Tuning a nanobody against a Pumilibacter BMC domain-containing protein

The target, a BMC domain-containing protein from Pumilibacter, has this sequence: MELEEKMRIVQELVPGKQITLAHIIANPDKTFYESAGLESASSGAIGIVNASPAEFALIAGDIGVKASGVKIAHIDYHDSGTLIMTGSVSEVQSALSAILEYCGGKSDFTVCDVTKT

The starting nanobody, numbered sequentially along its chain, is: QVKLQQSGGGLVQPGGSLRLSCAASESLLRILKLGWYRQAPGNQRELVATIILGVITNYADSVKGRFTISRDNAKNTVYLQMNNLEPGDTAVYYCNLKRLLGIETSERYWGQGTQVTVSS

Predicted complex (target, then binder):
Amino acid sequence: MELEEKMRIVQELVPGKQITLAHIIANPDKTFYESAGLESASSGAIGIVNASPAEFALIAGDIGVKASGVKIAHIDYHDSGTLIMTGSVSEVQSALSAILEYCGGKSDFTVCDVTKT
Amino acid sequence: QVKLQQSGGGLVQPGGSLRLSCAASESLLRILKLGWYRQAPGNQRELVATIILGVITNYADSVKGRFTISRDNAKNTVYLQMNNLEPGDTAVYYCNLKRLLGIETSERYWGQGTQVTVSS
Repeated sequence: MELEEKMRIVQELVPGKQITLAHIIANPDKTFYESAGLESASSGAIGIVNASPAEFALIAGDIGVKASGVKIAHIDYHDSGTLIMTGSVSEVQSALSAILEYCGGKSDFTVCDVTKT
Repeated sequence: QVKLQQSGGGLVQPGGSLRLSCAASESLLRILKLGWYRQAPGNQRELVATIILGVITNYADSVKGRFTISRDNAKNTVYLQMNNLEPGDTAVYYCNLKRLLGIETSERYWGQGTQVTVSS
């Protein structure tokens, strides 16, 4: 049997703080909001952040709401580190940019790029 | 209460494939996150793959390109297709469902676990 270089998963999780997802869903259908269990907003966007360790979802949420008029639709800071924000496309984009700038520049996070659908 | 019933694990040779299944007792609507985690002896449980809000997939770097998470809403089932398996993929795999209840409220459910062993 040949061992592959997968044993490093634990080591990759130890080196610190990460933003592993920063995503914007632009102009989702209203049925999408209902299917996801989110309160519908007329026209807008959904921003999604995944952070590790999980408590950094609180930091991301604070930065996001201070950067623009987004609302927090869901936040889990106990085990999964997931932040869901709603607002206009521009508000969500501004919130995500602010989160990544703070985390990547000032807090030594490993960060990702914003993705969009 | 949501119950998660897993199946599909087993022993496979390096380079082989397995598909894990996780059947939910209820509809997969209003689900914040569906996912697969794994735990090898002596290690912390780690994320393998998730579907967020039913549409956005995310994978651990160690499995990208080899593993695919999917779901079949008609069967209330989540799948993990595992290709090109390596000995380092040996672990107990757990499916996990997180239901959105409110802004700070969610419920988390775990499957019973499925052993995957990659060995010659």

All structures and effects here are computed predictions, not experimental measurements.

Is R108K harmful or helpful?

Result: Very harmful, the prediction suggests. In the starting design, R108 in the binder's CDR3 forms a salt bridge with D79 in a target loop. Lysine keeps the positive charge, yet the variant cannot be placed reliably on the target, so there are no new contacts to explain the loss.

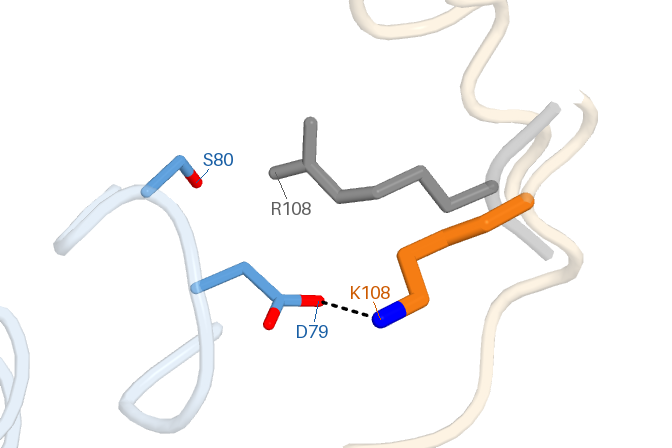
R108K near target D79 and S80, with the old side chain in gray, the new one in orange and target residues in blue. In every panel, a dashed line is a polar contact in that particular model; the text counts only contacts that most of the models share.

Does R30N damage binding to the target?

Result: It does; predicted binding suffers badly. R30 in CDR1 makes a backbone-to-backbone hydrogen bond with the target's helical S35 and rests against its G37. Asparagine could in principle make the same bond, but no dependable pose emerges and the cause stays unclear.

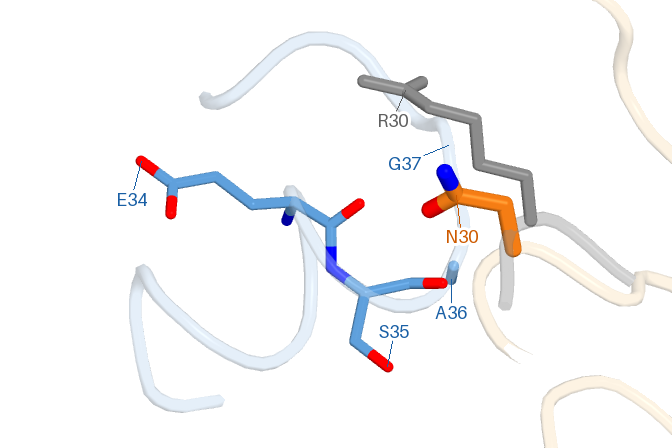
R30N, laid onto the earlier design's pose, with target E34, S35, A36 and G37.

Might the K98R+L100E variant be expected to bind more poorly?

Result: Yes, much poorer binding is expected. In CDR3, K98 pairs with the target's acidic D76 and D79 and hydrogen-bonds to its S80, while L100 lies against target G37, L38 and H74. The variant has no trustworthy pose. Putting a charge in leucine's largely nonpolar setting could be costly, but the two mutations cannot be judged separately.

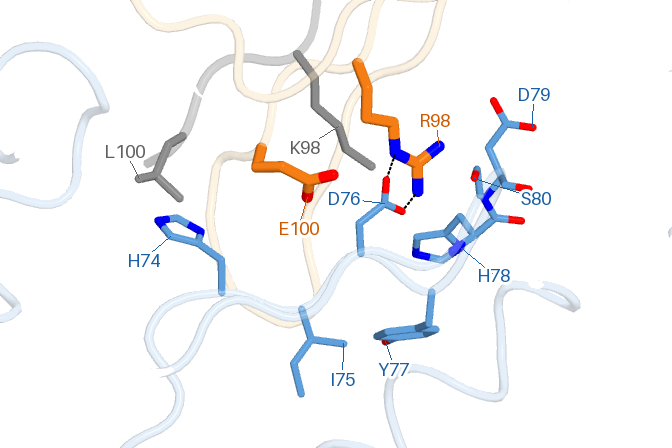
K98R+L100E beside the target stretch from H74 to S80.

Is I56V harmful or helpful?

Result: Helpful, according to the prediction. I56 in CDR2 touches L21, H23, I25 and I48 on the target's strands. The shorter valine keeps only L21 and H23, but binder I52 now reaches target I48, and binder E104 hydrogen-bonds to target Y77. Trimming the side chain may let its neighbors settle better. This variant becomes the current lead.

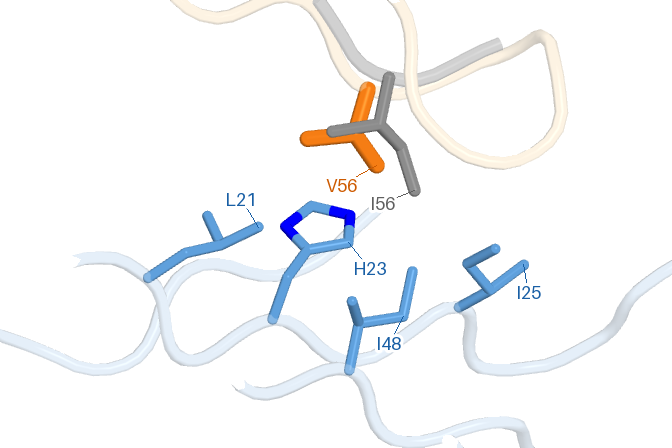
I56V with target L21, H23, I25 and I48.

Does R108K damage binding now that V56 is in place?

Result: It does; predicted binding declines. Here R108 touches target I9 as well as pairing with D79. Lysine preserves the salt bridge but loses I9, and binder L29 parts from target S35. Those lost contacts may explain the drop, and the current lead keeps its arginine.

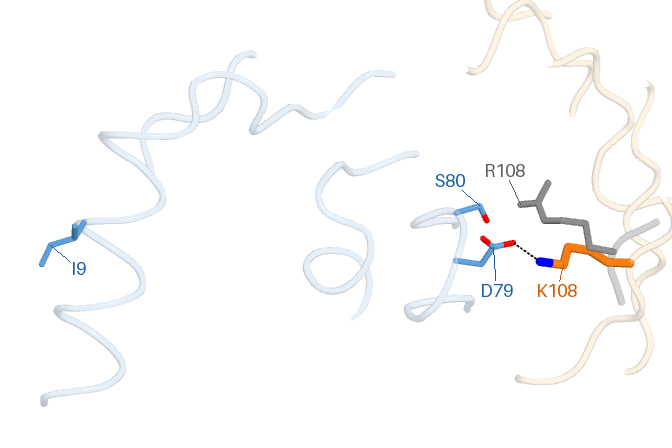
R108K with target I9, D79 and S80.

Might the R30G variant be expected to bind more poorly?

Result: Yes, it should bind far more poorly. In the current lead, R30 adds a salt bridge with target E39 to its contacts with S35 and G37. Glycine removes the side chain and loosens the backbone, and no reliable pose is found. This version of the binder seems to depend on the arginine.

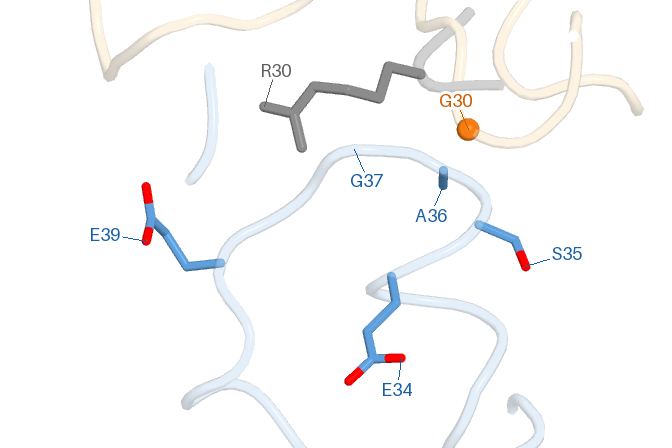
R30G with target E34, S35, A36, G37 and E39.

Is K33E harmful or helpful?

Result: Helpful, as modelled. K33 in CDR1 leans on and hydrogen-bonds to T82 in a target strand. Glutamate reverses the charge and only grazes target S80, while binder E104 loses its bond to target Y77. The contacts do not account for the gain, but K33E joins I56V in the current lead.

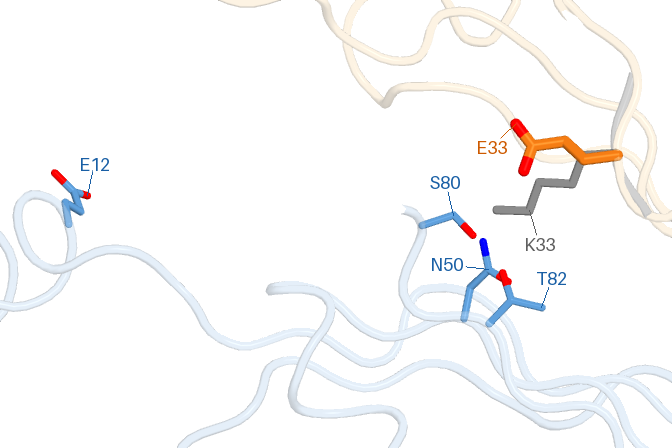
K33E with target E12, N50, S80 and T82.

Does L53F damage binding to the target?

Result: It does; computed binding weakens. L53 in CDR2 sits among the target's hydrophobic L38, I48 and I84. Phenylalanine keeps these and also reaches target F32 and A36, but binder V55 loses F32 and binder L32 loses target H74. Binder K98 also gives up its salt bridge with target D79, despite some new contact with the acidic patch. The larger ring probably displaces its neighbors, so leucine stays.

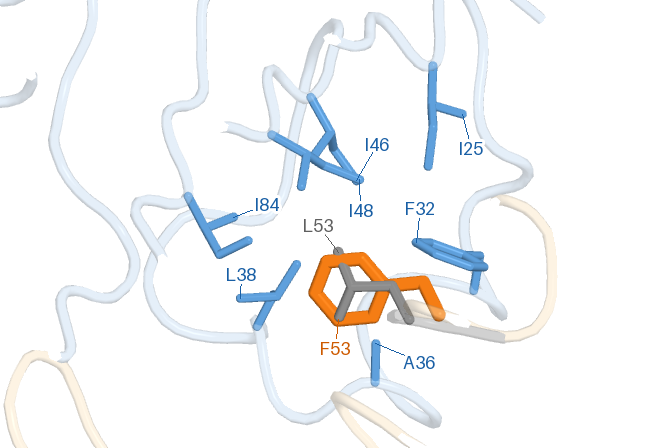
L53F with target I25, F32, A36, L38, I46, I48 and I84.

Might the R30G+R108K variant be expected to bind more poorly?

Result: No; it should bind better. G30 gives up arginine's bonds to target S35 and E39 and only brushes S35 and A36, while K108 now pairs with target D76 as well as D79. Binder E33 gains hydrogen bonds to target S80 and T82, and framework Y37 meets target D79. Some contacts go, including binder K98's salt bridge with target D76.

Each mutation hurt on its own in earlier designs, so their value seems to depend on each other or on the newly present E33. Both enter the current lead.

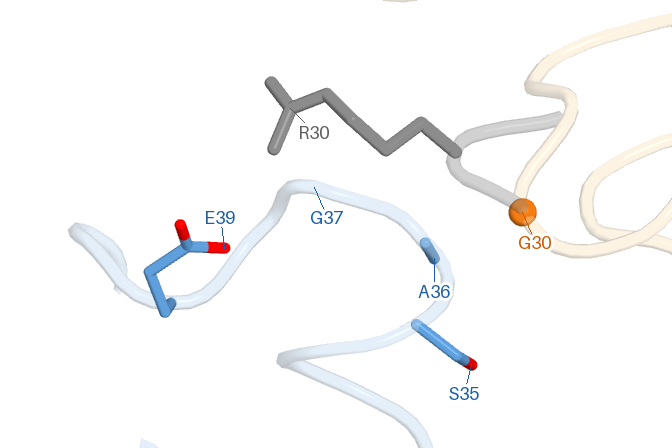
R30G with target S35, A36, G37 and E39.

Is I103T+E104Y harmful or helpful?

Result: Helpful, the model indicates. CDR3 position 103 hydrogen-bonds through its backbone to H74 and I75 on a target strand, and threonine does so just as isoleucine did. At 104, glutamate's hydrogen bond to target Y77 gives way to tyrosine lying against target I75, a plausible hydrophobic gain. This variant alone cannot divide the credit, and both mutations are carried forward.

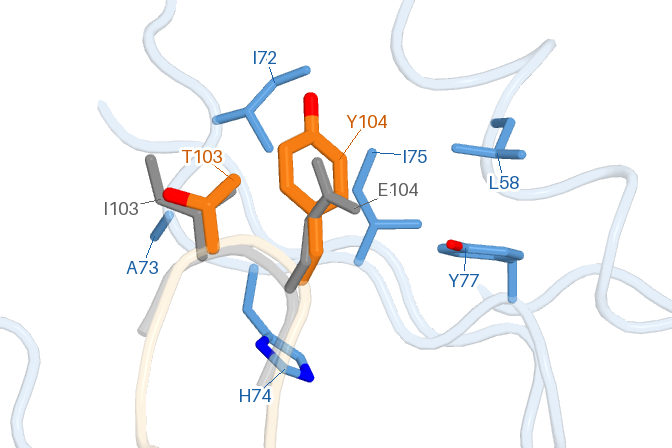
I103T+E104Y with target L58, I72, A73, H74, I75 and Y77.

Does Y104Q damage binding to the target?

Result: It does; predicted binding suffers. Glutamine loses tyrosine's contact with target I75 and finds no lasting partner. Binder L100, G102 and T103 all lose their hold on target H74, and new contacts from binder E33 and W110 evidently fail to compensate. The ring may help seat CDR3 along the strand, and it is retained.

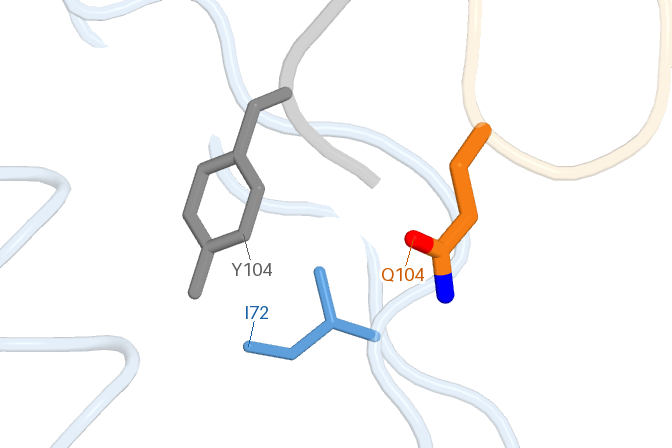
Y104Q near target I72, with the old binder laid onto the new pose.

Might the L32R variant be expected to bind more poorly?

Result: Yes, far poorer binding is expected. L32 in CDR1 rests against target H74. Arginine keeps that contact, adds target I84 and hydrogen-bonds to the backbone of target A36, G37 and A73. However, binder L100 loses target G37, and binder G102 loses its bond to H74. A long, charged side chain may crowd CDR3 and be costly to bury, whatever bonds it adds.

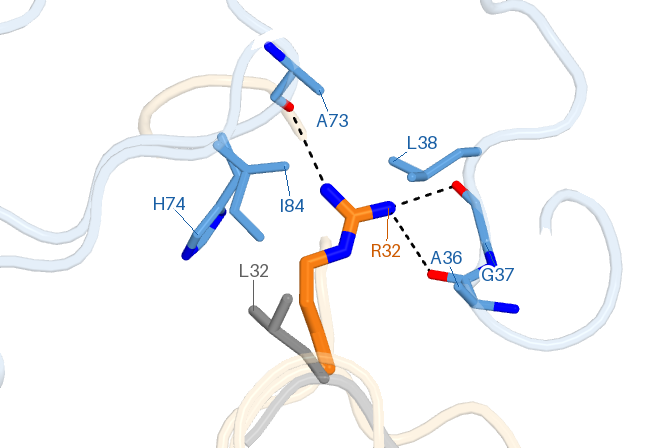
L32R with target A36, G37, L38, A73, H74 and I84.

Is G102S harmful or helpful?

Result: Neither, as far as the prediction shows. Serine makes the same backbone hydrogen bond to target H74 as glycine, and binder K108 gains a little contact with target D79. A small side chain appears tolerable at this CDR3 position but brings no clear benefit, so G102 remains.

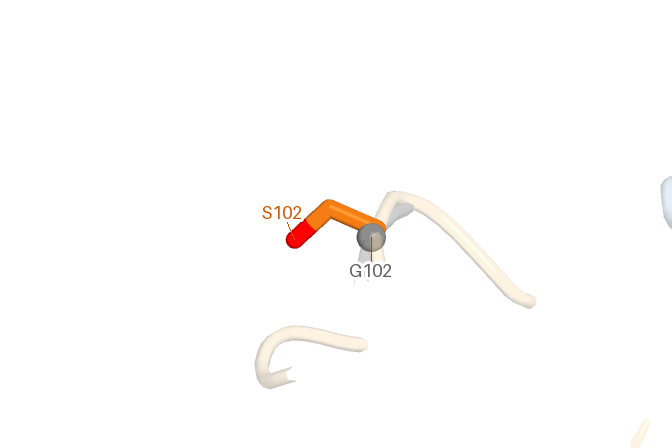
G102S, with no target residue close enough to be drawn.

Does K98Y+G102R damage binding to the target?

Result: It does; predicted binding falls sharply. In the current lead, K98 lies against target D76 and D79, and G102 bonds to target H74. The variant has no credible pose. Removing a positive charge beside the aspartates could be responsible, as could adding bulk at 102.

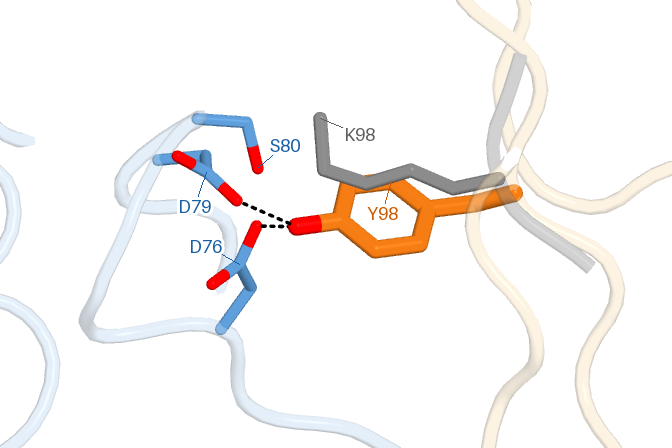
K98Y with target D76, D79 and S80.

Might the V55P+G102Y variant be expected to bind more poorly?

Result: Yes, it should bind much more poorly. V55 in CDR2 touches target I25 and F32, and G102 bonds to target H74, but neither replacement keeps a stable contact. Binder T103 loses its backbone bonds to target H74 and I75, and binder L100 loses H74, though binder Y104 and W110 pick up contacts. Proline may distort CDR2 or tyrosine may dislodge CDR3; this variant cannot tell them apart.

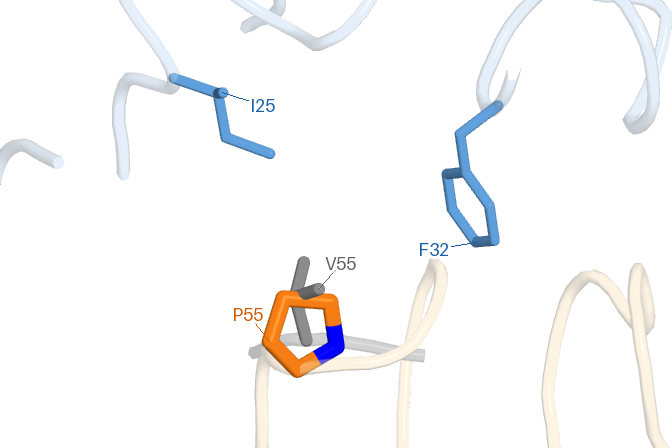
V55P with target I25 and F32.

Is T103I harmful or helpful?

Result: Neither; predicted binding is similar. Restoring isoleucine preserves the backbone bonds to target H74 and I75, which seem to matter more than the choice between these side chains. This also points to E104Y as the source of the earlier joint gain. The current lead keeps T103.

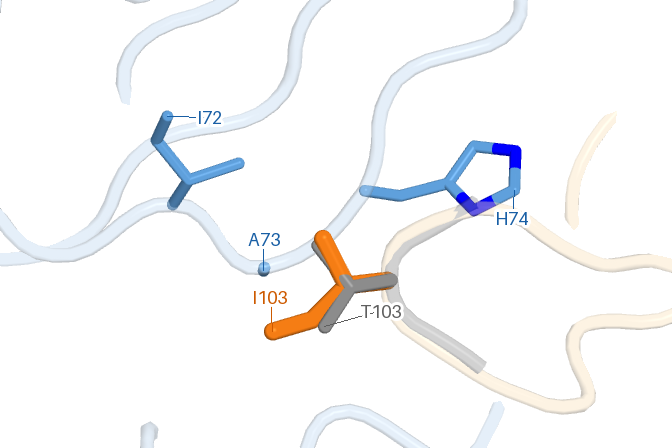
T103I with target I72, A73 and H74.

Does L32F+Y104K damage binding to the target?

Result: It does; computed binding suffers greatly. Binder F32 keeps leucine's contact with target H74 and adds I84, while K104 gives up target I75 and merely skims H74. Binder L53 trades target I84 for A36, and binder L100 loses target G37. Crowding at 32 and removal of the ring at 104 both fit the earlier variants, but neither can be singled out.

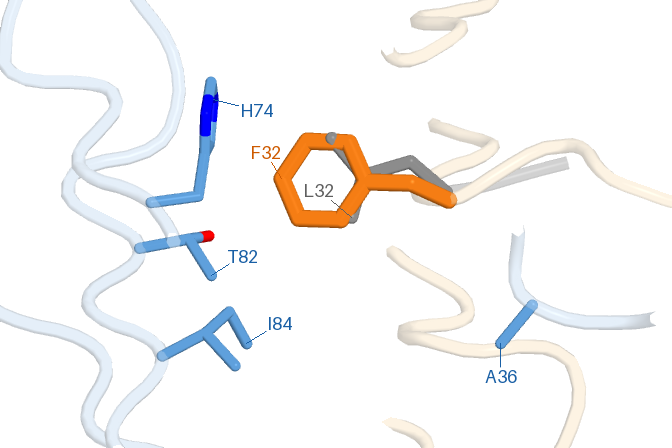
L32F with target A36, H74, T82 and I84.

The best design overall carries R30G+K33E+I56V+I103T+E104Y+R108K. It has a confidently modelled interface and is predicted to bind far better than the starting nanobody.

Its sequence is: QVKLQQSGGGLVQPGGSLRLSCAASESLLGILELGWYRQAPGNQRELVATIILGVVTNYADSVKGRFTISRDNAKNTVYLQMNNLEPGDTAVYYCNLKRLLGTYTSEKYWGQGTQVTVSS

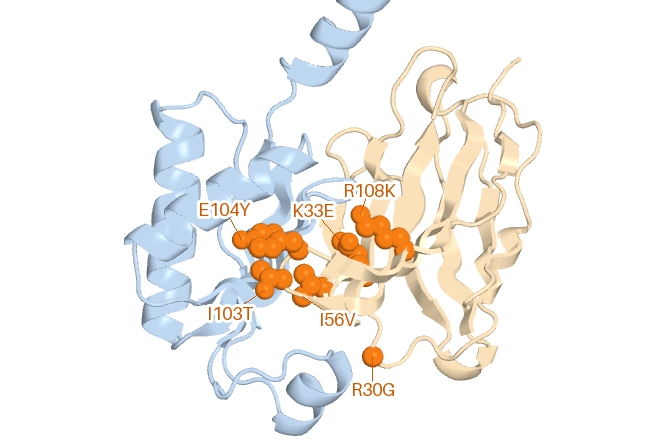
The whole final complex, with the target in pale blue, the binder in pale orange and side chains that differ from the start as orange spheres.

The predictions favor a binder that covers the target's hydrophobic strand surface with modest aliphatic side chains. Binder I52, L53, V55 and V56 together meet target L21, H23, I25, F32, L38, I48 and I84, with binder N58 hydrogen-bonding to target T20 and N50. Valine is preferred to isoleucine at 56, and leucine to phenylalanine at 53.

Around target H74 and I75, they favor leucines at binder positions 32 and 100, backbone hydrogen bonds from 102 and 103, and tyrosine at 104. Glycine or serine suits 102, and threonine or isoleucine suits 103. The target's acidic D76 and D79 are met by binder K98 and K108, while binder E33 bonds to target S80 and T82 despite the like charge of D76 nearby.

The predictions argue against arginine at binder position 32 and glutamine at 104. Bulk at 102, proline at 55, phenylalanine at 32, lysine at 104, glutamate at 100 and replacements for K98 also warrant caution, though each was tested only in a pair. G30 and K108 are favored only together, in a binder that already has E33. Above all, added contacts tend not to pay when they come at the expense of CDR3's hold on the target's H74 strand.